The target was DNA N-6-adenine-methyltransferase from Microbacterium: MVTDRWLTPKPLVQALGEFDLDPCGAPGHELAARTLILENGDDGLQDPWHGRVWLNPPFSRAEPHRAFVARMAEHGHGTALLPLWTDTDVWEDSVWTVAAAILVLRNRVRFLKADGSPSPGAPFAMALVAYGEQDADALAGSGIGGHFLPVS

The starting antibody Fv had heavy (HC) and light (LC) chains, each numbered sequentially: VH: EVQLVESGGGLVQPGGSLRLSCVASGFTFSDYFMNWVRQAPGKGLEWLSYISLSGSVIYYADSVKGRFTISRDNAKNSMYLQMNSLRAEDTAVYYCVRKEPGKPSTPYNVNRLSWGQGTLVTVSS VL: DIVMTQSPLSLPVTPGEPASISCRSSQSLEENGVNRLDWYLQKPGQSPQLLIYLVSNRASGVPDRFSGSGSGTDFTLKISRVEAEDVGVYYCMQPGLELTFGQGTRLEIK

The two are predicted to dock like this:
Amino acid sequence: MVTDRWLTPKPLVQALGEFDLDPCGAPGHELAARTLILENGDDGLQDPWHGRVWLNPPFSRAEPHRAFVARMAEHGHGTALLPLWTDTDVWEDSVWTVAAAILVLRNRVRFLKADGSPSPGAPFAMALVAYGEQDADALAGSGIGGHFLPVS
Amino acid sequence: EVQLVESGGGLVQPGGSLRLSCVASGFTFSDYFMNWVRQAPGKGLEWLSYISLSGSVIYYADSVKGRFTISRDNAKNSMYLQMNSLRAEDTAVYYCVRKEPGKPSTPYNVNRLSWGQGTLVTVSS
Amino acid sequence: DIVMTQSPLSLPVTPGEPASISCRSSQSLEENGVNRLDWYLQKPGQSPQLLIYLVSNRASGVPDRFSGSGSGTDFTLKISRVEAEDVGVYYCMQPGLELTFGQGTRLEIK
């Protein structure tokens, strides 16, 4: 892995409906109506978030990961794709006590590399975490393979 | 036009406390993170803290962690910095700062940061 | 925490001559193939103004005598021909989670 940029397959995101913003996006990989990308000088954390957010946050660096997940919890309207690190402060502070629902994925996510080529599945279990009732409903009705759990 | 106006600076003895205010206008204050940055006389710029929209995401520089507390009141378009246990090295001009969204080279975003004019804090006996 | 170190800290320059300012970071500023390093100029009595973003992109209205380069941990700002209006303190800055500034380089006309 050369970067922390793991591109989510579009069909996974499309199963959850339309998103307004992807704050941790990549050039040419549009998952939402607006995409914030480092190449434009965007700040995915501090720039304004509006509407329904799709969040695939950085995984490899603890402080950025924590900050983005907390930002989503504060925003309260969207779905995040997170490692299933359920015993961490991030999960206690920004998932268990805030999220509306979780879908624990049955199959590993087949992320794409920056050039669009496939990569091996993630080396850890993952969940989709829904914030707000609209996103929880979308997750429950998505047909994505896994185990759905209402939260808070 | 984005405007940030700091106030509350002054002379204070070491060990004392002071509370700075920043009043914002020209944008939807509750939609933005806000930052404090300071500049000691003749010295460089030092970032101190940021606060998220509701105040649920806060981060401090090591130099002020435990002594300074950032807060905001969105109804008053205001951000605050409570400074306790002040030391001589805290003497500085304190700036309220907002990150500008988007590319700096576009007609709408010609700067990366919006700065207030600053408020001077002097810590001396 | 990232530490940003500028060199030189004081830079007297004859008008019309070139100037060069170095910035070194304690960690790579490369994130997902993008080097996140900006340059600011603080003129006397003013707030800092953006000159260069993402290493080499001039902000709107910045003259082309300013250019930036570098990658990883080592970055350079160059002024091809210094003018009197260029006096002030130059900062490199990384715009990550926190806003980390170098110590500043004071450019003076000698």

All structures and outcomes were computed predictions, not measurements.

The first variant changed HC phenylalanine 33 to tryptophan and HC serine 56 to aspartate. The phenylalanine had packed against target Leu45, Gln46 and Arg71, and the serine had hydrogen-bonded to target Glu74. Placed in the starting design, these substitutions shifted predicted binding very unfavorably. Tryptophan kept the packing, but HC Asn35 lost its hydrogen bond to target Gln46, and the aspartate probably repelled Glu74.

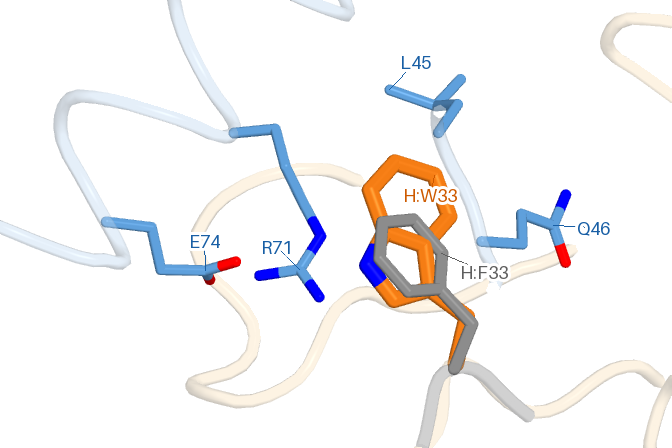
HC phenylalanine 33 (gray) to tryptophan (orange), with target Leu45, Gln46, Arg71 and Glu74 (blue). Dashes in these pictures mark polar contacts in a single prediction; the text goes by what most predictions agree on, which may be fewer bonds.

Next came HC leucine 53 to asparagine and HC glutamate 100 to isoleucine. The leucine had rested on target Arg71, its backbone bonding to Glu74, while the glutamate had grazed target Asp47. With both substitutions, the modelled grip was about the same. Asparagine hydrogen-bonded to Arg71, perhaps offsetting the lost contacts, and isoleucine found no lasting partner.

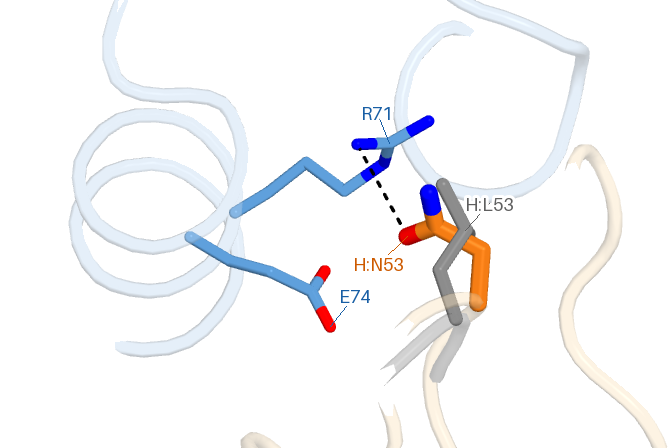
HC leucine 53 to asparagine, with target Arg71 and Glu74.

HC phenylalanine 33 to glutamate and HC serine 56 to tyrosine again replaced the ring on target Leu45 and a hydroxyl bonded to target Glu74. This variant was predicted to fall far short of the running best, still the starting design. No reliable pose emerged, though a charge would plausibly suit the ring's packing site poorly.

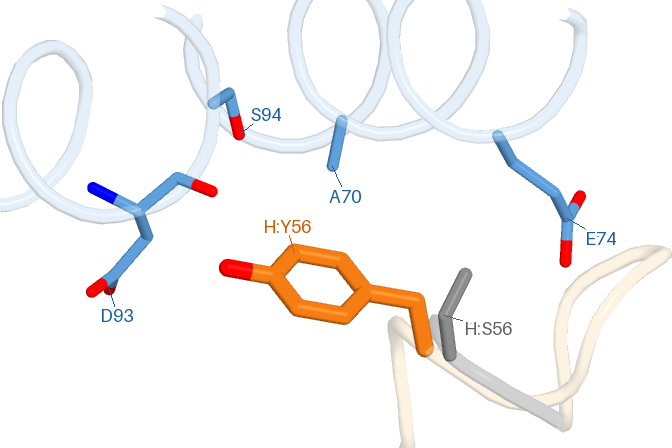
HC serine 56 to tyrosine, overlaid on the earlier pose, with target Ala70 and Glu74.

HC aspartate 31 to isoleucine accompanied LC leucine 97 to arginine. The aspartate had skimmed target Pro48 and His50, and the leucine had lain against target Glu63 and Pro64. In the running best, the pair sharply weakened computed binding. The pose was too uncertain for contacts to explain why.

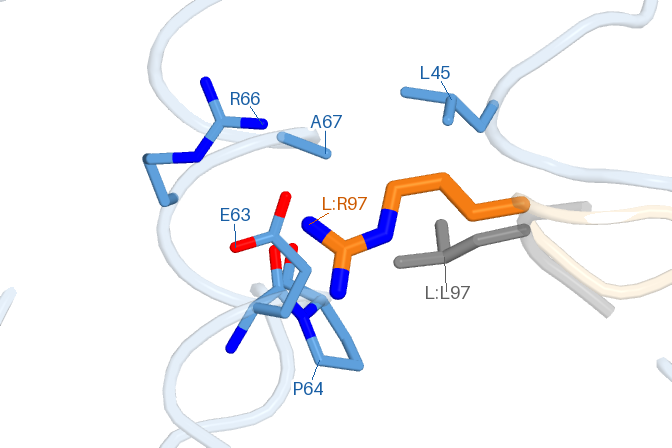
LC leucine 97 to arginine, overlaid on the earlier pose, with target Glu63, Pro64 and Arg66.

HC leucine 53 to asparagine returned with LC glutamate 31 to valine, replacing residues that had packed against target Arg71 and Leu38, respectively. With these, the binder was predicted to grip worse. Valine still met Leu38, but asparagine only brushed Arg71 and Glu74, so the leucine's contacts may have gone uncompensated.

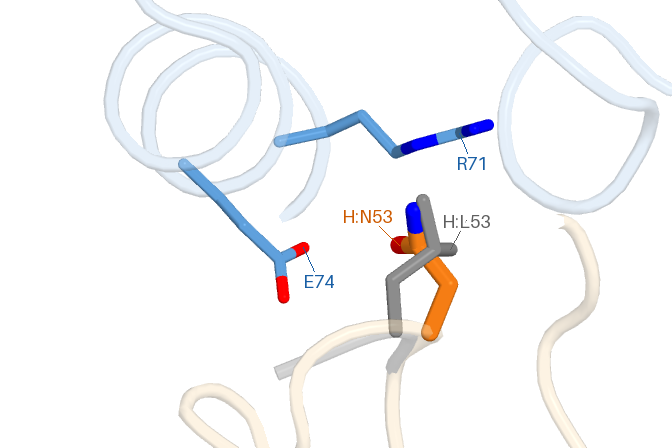
HC leucine 53 to asparagine, beside target Arg71 and Glu74.

Another variant carried HC aspartate 31 to asparagine, at the fringe of target Pro48 and His50, and LC glutamate 31 to aspartate, where the glutamate had touched target Leu38. It greatly underperformed the running best in predicted binding. Both substitutions were conservative, and without a dependable pose the loss remained unexplained.

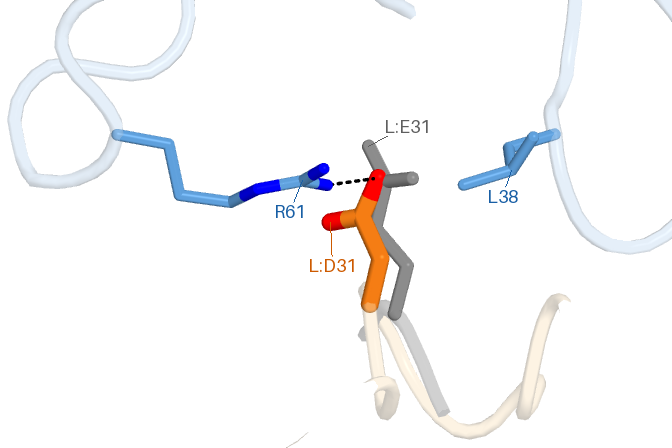
LC glutamate 31 to aspartate, with target Leu38 and Arg61.

HC arginine 112 to lysine was paired with LC asparagine 32 to aspartate. The arginine had hydrogen-bonded to the backbone of target Gly41, and the asparagine had leaned on target Arg5. These substitutions left modelled binding roughly where it was. Lysine, also a positively charged donor, kept the Gly41 bond. Aspartate bonded to the backbone of target Asp4 and Arg5, perhaps balancing lost packing between HC Lys99 and target Asp43.

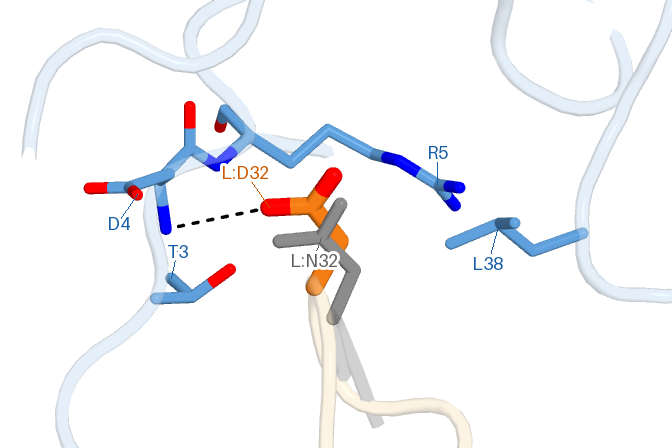
LC asparagine 32 to aspartate, with target Thr3, Asp4 and Arg5.

HC leucine 53 to asparagine, at the contact with target Arg71 and Glu74, was then combined with LC proline 95 to alanine, where the proline had scarcely reached target Asp43. With this pair, the binder gripped better in the prediction and became the running best. Neither new residue engaged the target much, but hydrogen bonds appeared from the HC Ser56 backbone to Glu74 and from LC Asn32 to target Thr3. The benefit may have come indirectly, through resettled loops.

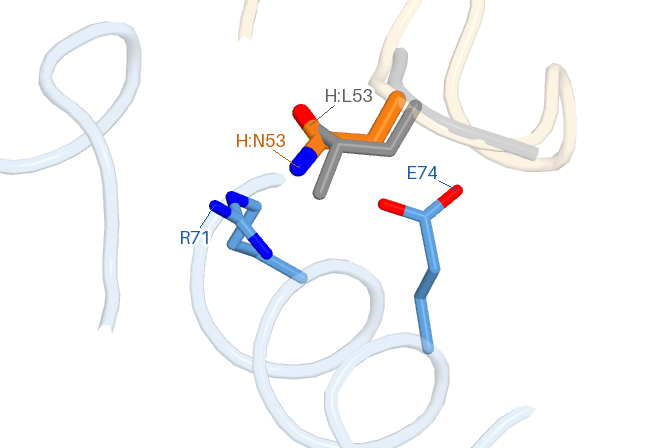
HC leucine 53 to asparagine, near target Arg71 and Glu74.

On that background came HC glutamate 100 to aspartate and LC leucine 97 to glutamate. The former site had grazed target Asp47, and the latter had packed against target Glu63 and Pro64. This variant roughly matched the running best in computed binding. Aspartate stayed marginal, while the new glutamate touched target Leu45 and Pro64 and formed a salt bridge with Arg61. That gain was possibly cancelled by LC Arg36 lying near the same positive charge.

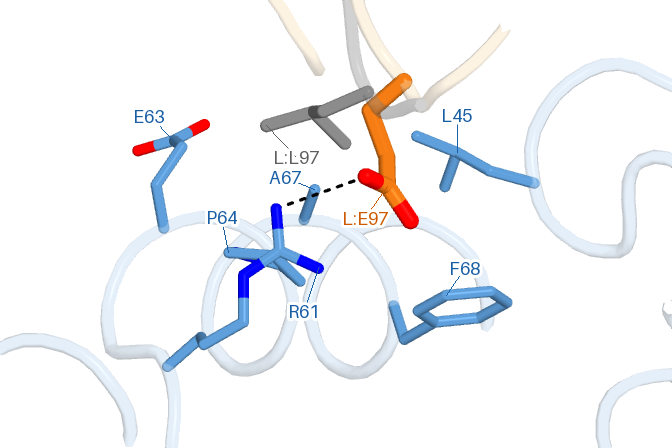
LC leucine 97 to glutamate, with target Leu45, Arg61, Glu63 and Pro64.

HC glycine 55 to serine and HC proline 101 to threonine followed. The glycine had lightly touched target Glu74, and the proline had sat against target Asp47 and Pro48. Together, the substitutions moved predicted binding steeply downward. Threonine preserved the packing and the serine backbone bonded to Glu74, but HC Ser54 lost a bond to Glu74, as did HC Asn35 to target Gln46. Glycine and proline both shape backbones, so the loops may have been distorted.

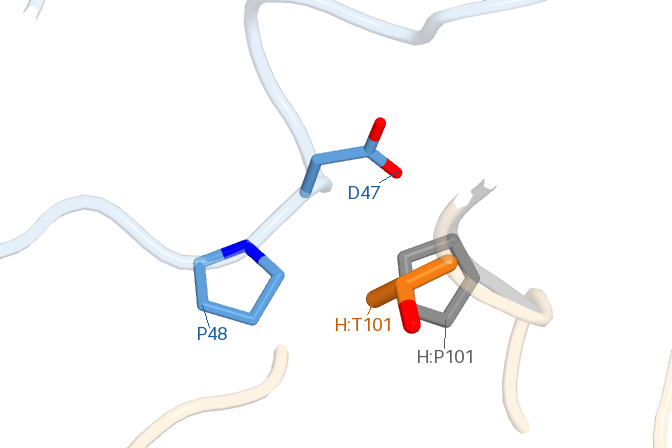
HC proline 101 to threonine, with target Asp47 and Pro48.

HC tyrosine 50 to phenylalanine was tried with LC glutamate 31 to glutamine. The tyrosine had bordered target Leu45, Gln46, Glu63 and Ala67, and the glutamate by now formed a salt bridge with target Arg61. With these substitutions, the expected grip was far worse. The pose shifted, phenylalanine made no stable contact, and glutamine lay against target Leu38 and Phe68. Losing the salt bridge and the bond from HC Asn35 to Gln46 probably outweighed new contacts elsewhere.

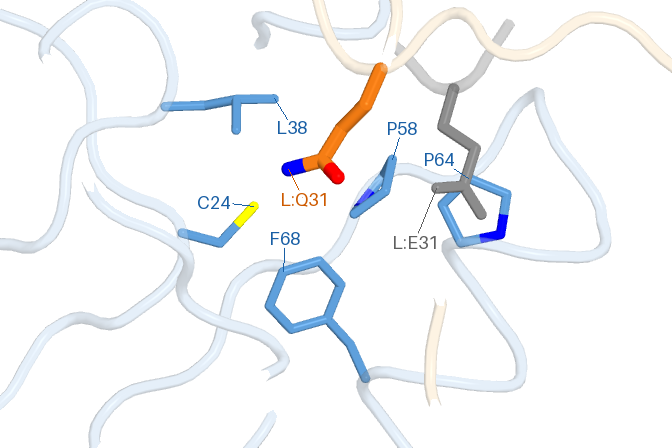
LC glutamate 31 to glutamine, with the old binder overlaid on the new pose, near target Leu38 and Phe68.

HC asparagine 35 to threonine and HC tyrosine 59 to lysine replaced a hydrogen-bond partner of target Gln46 and a ring against target Glu63. The variant underperformed the running best in modelled binding. Threonine was probably too short to reach Gln46, and lysine formed no lasting pair with Glu63 despite its opposite charge. Several bonds to target Glu74 also disappeared.

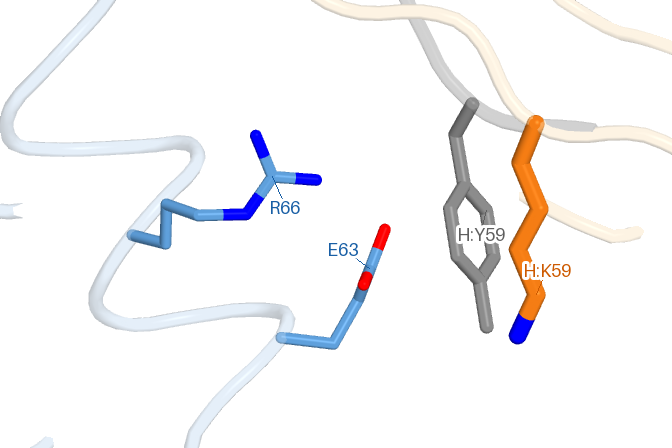
HC tyrosine 59 to lysine, with target Glu63 and Arg66.

HC aspartate 31 to threonine and HC asparagine 53 to serine altered one residue then resting on target His50 and another just reaching target Arg71 and Glu74. Placed in the running best, they shifted predicted binding unfavorably. Local contacts were unchanged, suggesting an indirect cost: HC Ser56 lost its backbone bond to Glu74, and HC Tyr59 left target Glu63.

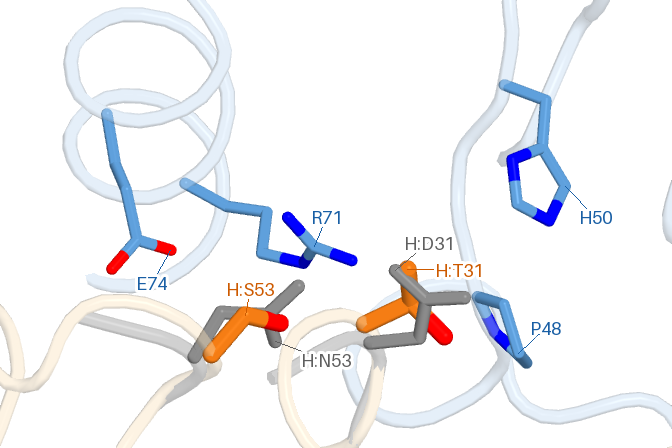
HC aspartate 31 to threonine and HC asparagine 53 to serine, with target Pro48, His50, Arg71 and Glu74.

HC tyrosine 50 to threonine came with LC asparagine 32 to valine. The tyrosine had loosely adjoined the patch around target Gln46, while the asparagine had bonded to target Thr3 and the backbone of Asp4 and Arg5. With this pair, the computed grip was much weaker. Valine, whose side chain cannot hydrogen-bond, kept only packing on Arg5. Threonine grazed Gln46, which lost its bond to HC Asn35, so both sites may have contributed.

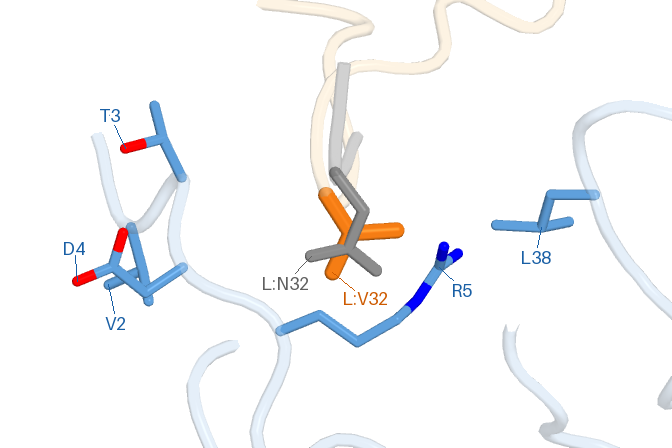
LC asparagine 32 to valine, with target Thr3, Asp4 and Arg5.

HC phenylalanine 33 to tyrosine and HC arginine 112 to serine changed the ring against target Leu45, Gln46 and Arg71 and the donor to target Gly41. This variant trailed the running best by a wide margin in predicted binding. Tyrosine lost Leu45, the short serine lost Gly41, and HC Asn35 again released Gln46. New contacts with target Asn40 and Asp42 apparently could not compensate.

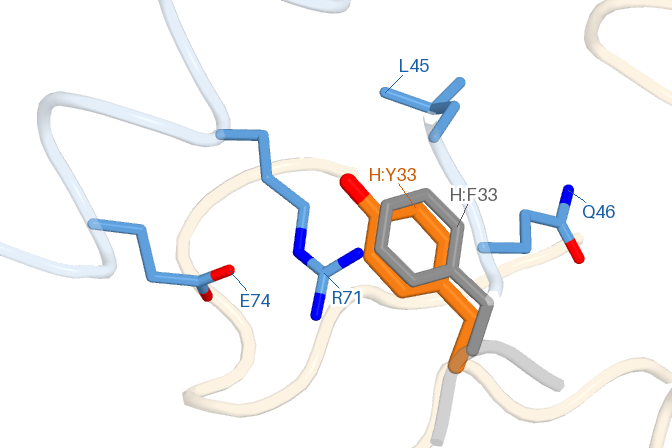
HC phenylalanine 33 to tyrosine, with target Leu45, Gln46 and Arg71.

LC leucine 97 to isoleucine was combined with LC leucine 99 to proline. The first leucine had packed against target Glu63 and Pro64, and the second had made no persistent contact. The substitutions shifted modelled binding favorably and were kept. Isoleucine additionally reached target Leu45, while HC Ser56 and HC Val57 gained packing on target Glu74 and Arg71, respectively. Proline stayed off the target but may have stiffened the loop, so either substitution could have helped.

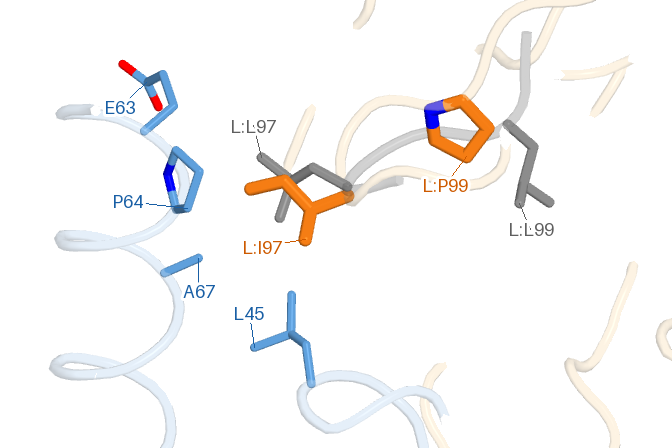
LC leucine 97 to isoleucine and LC leucine 99 to proline, with target Leu45, Glu63 and Pro64.

This variant was the overall best, carrying HC Asn53, LC Ala95, LC Ile97 and LC Pro99. It had a confidently modelled interface and was predicted to bind far better than the starting design: VH: EVQLVESGGGLVQPGGSLRLSCVASGFTFSDYFMNWVRQAPGKGLEWLSYISNSGSVIYYADSVKGRFTISRDNAKNSMYLQMNSLRAEDTAVYYCVRKEPGKPSTPYNVNRLSWGQGTLVTVSS VL: DIVMTQSPLSLPVTPGEPASISCRSSQSLEENGVNRLDWYLQKPGQSPQLLIYLVSNRASGVPDRFSGSGSGTDFTLKISRVEAEDVGVYYCMQAGIEPTFGQGTRLEIK

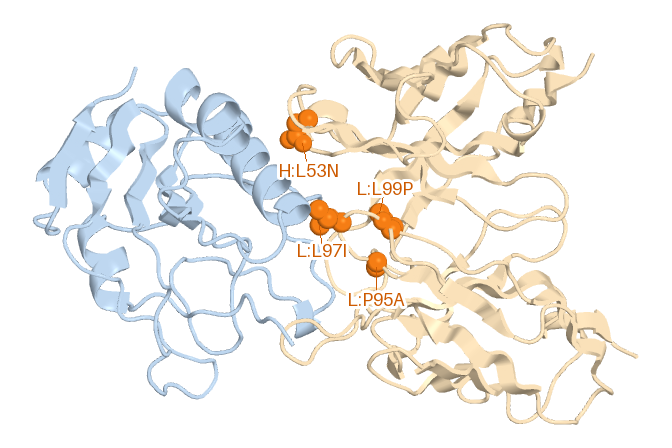
The final complex, with the target pale blue, the binder pale orange and the substituted side chains as orange spheres.

Overall, the predictions favored phenylalanine at HC 33 against target Leu45, Gln46 and Arg71, and asparagine at HC 35, whose bond to Gln46 vanished in many poorer variants. They favored small hydrogen-bond donors around target Glu74, supplied by HC Ser52, Ser54 and Ser56, and long cationic side chains at HC 99 and HC 112 for target Asp43 and the Gly41 backbone. They also favored glutamate at LC 31 for target Arg61, a small polar residue at LC 32 for the target's N-terminal segment, and a branched hydrophobe at LC 97 against target Leu45 and Pro64.

Because substitutions came in pairs, individual effects remained inferences. With that caution, the predictions argued against replacing HC Phe33, HC Tyr50 or LC Glu31 even conservatively, placing acidic or bulky residues at HC 56 beside target Glu74, and removing hydrogen-bonding groups from LC 32.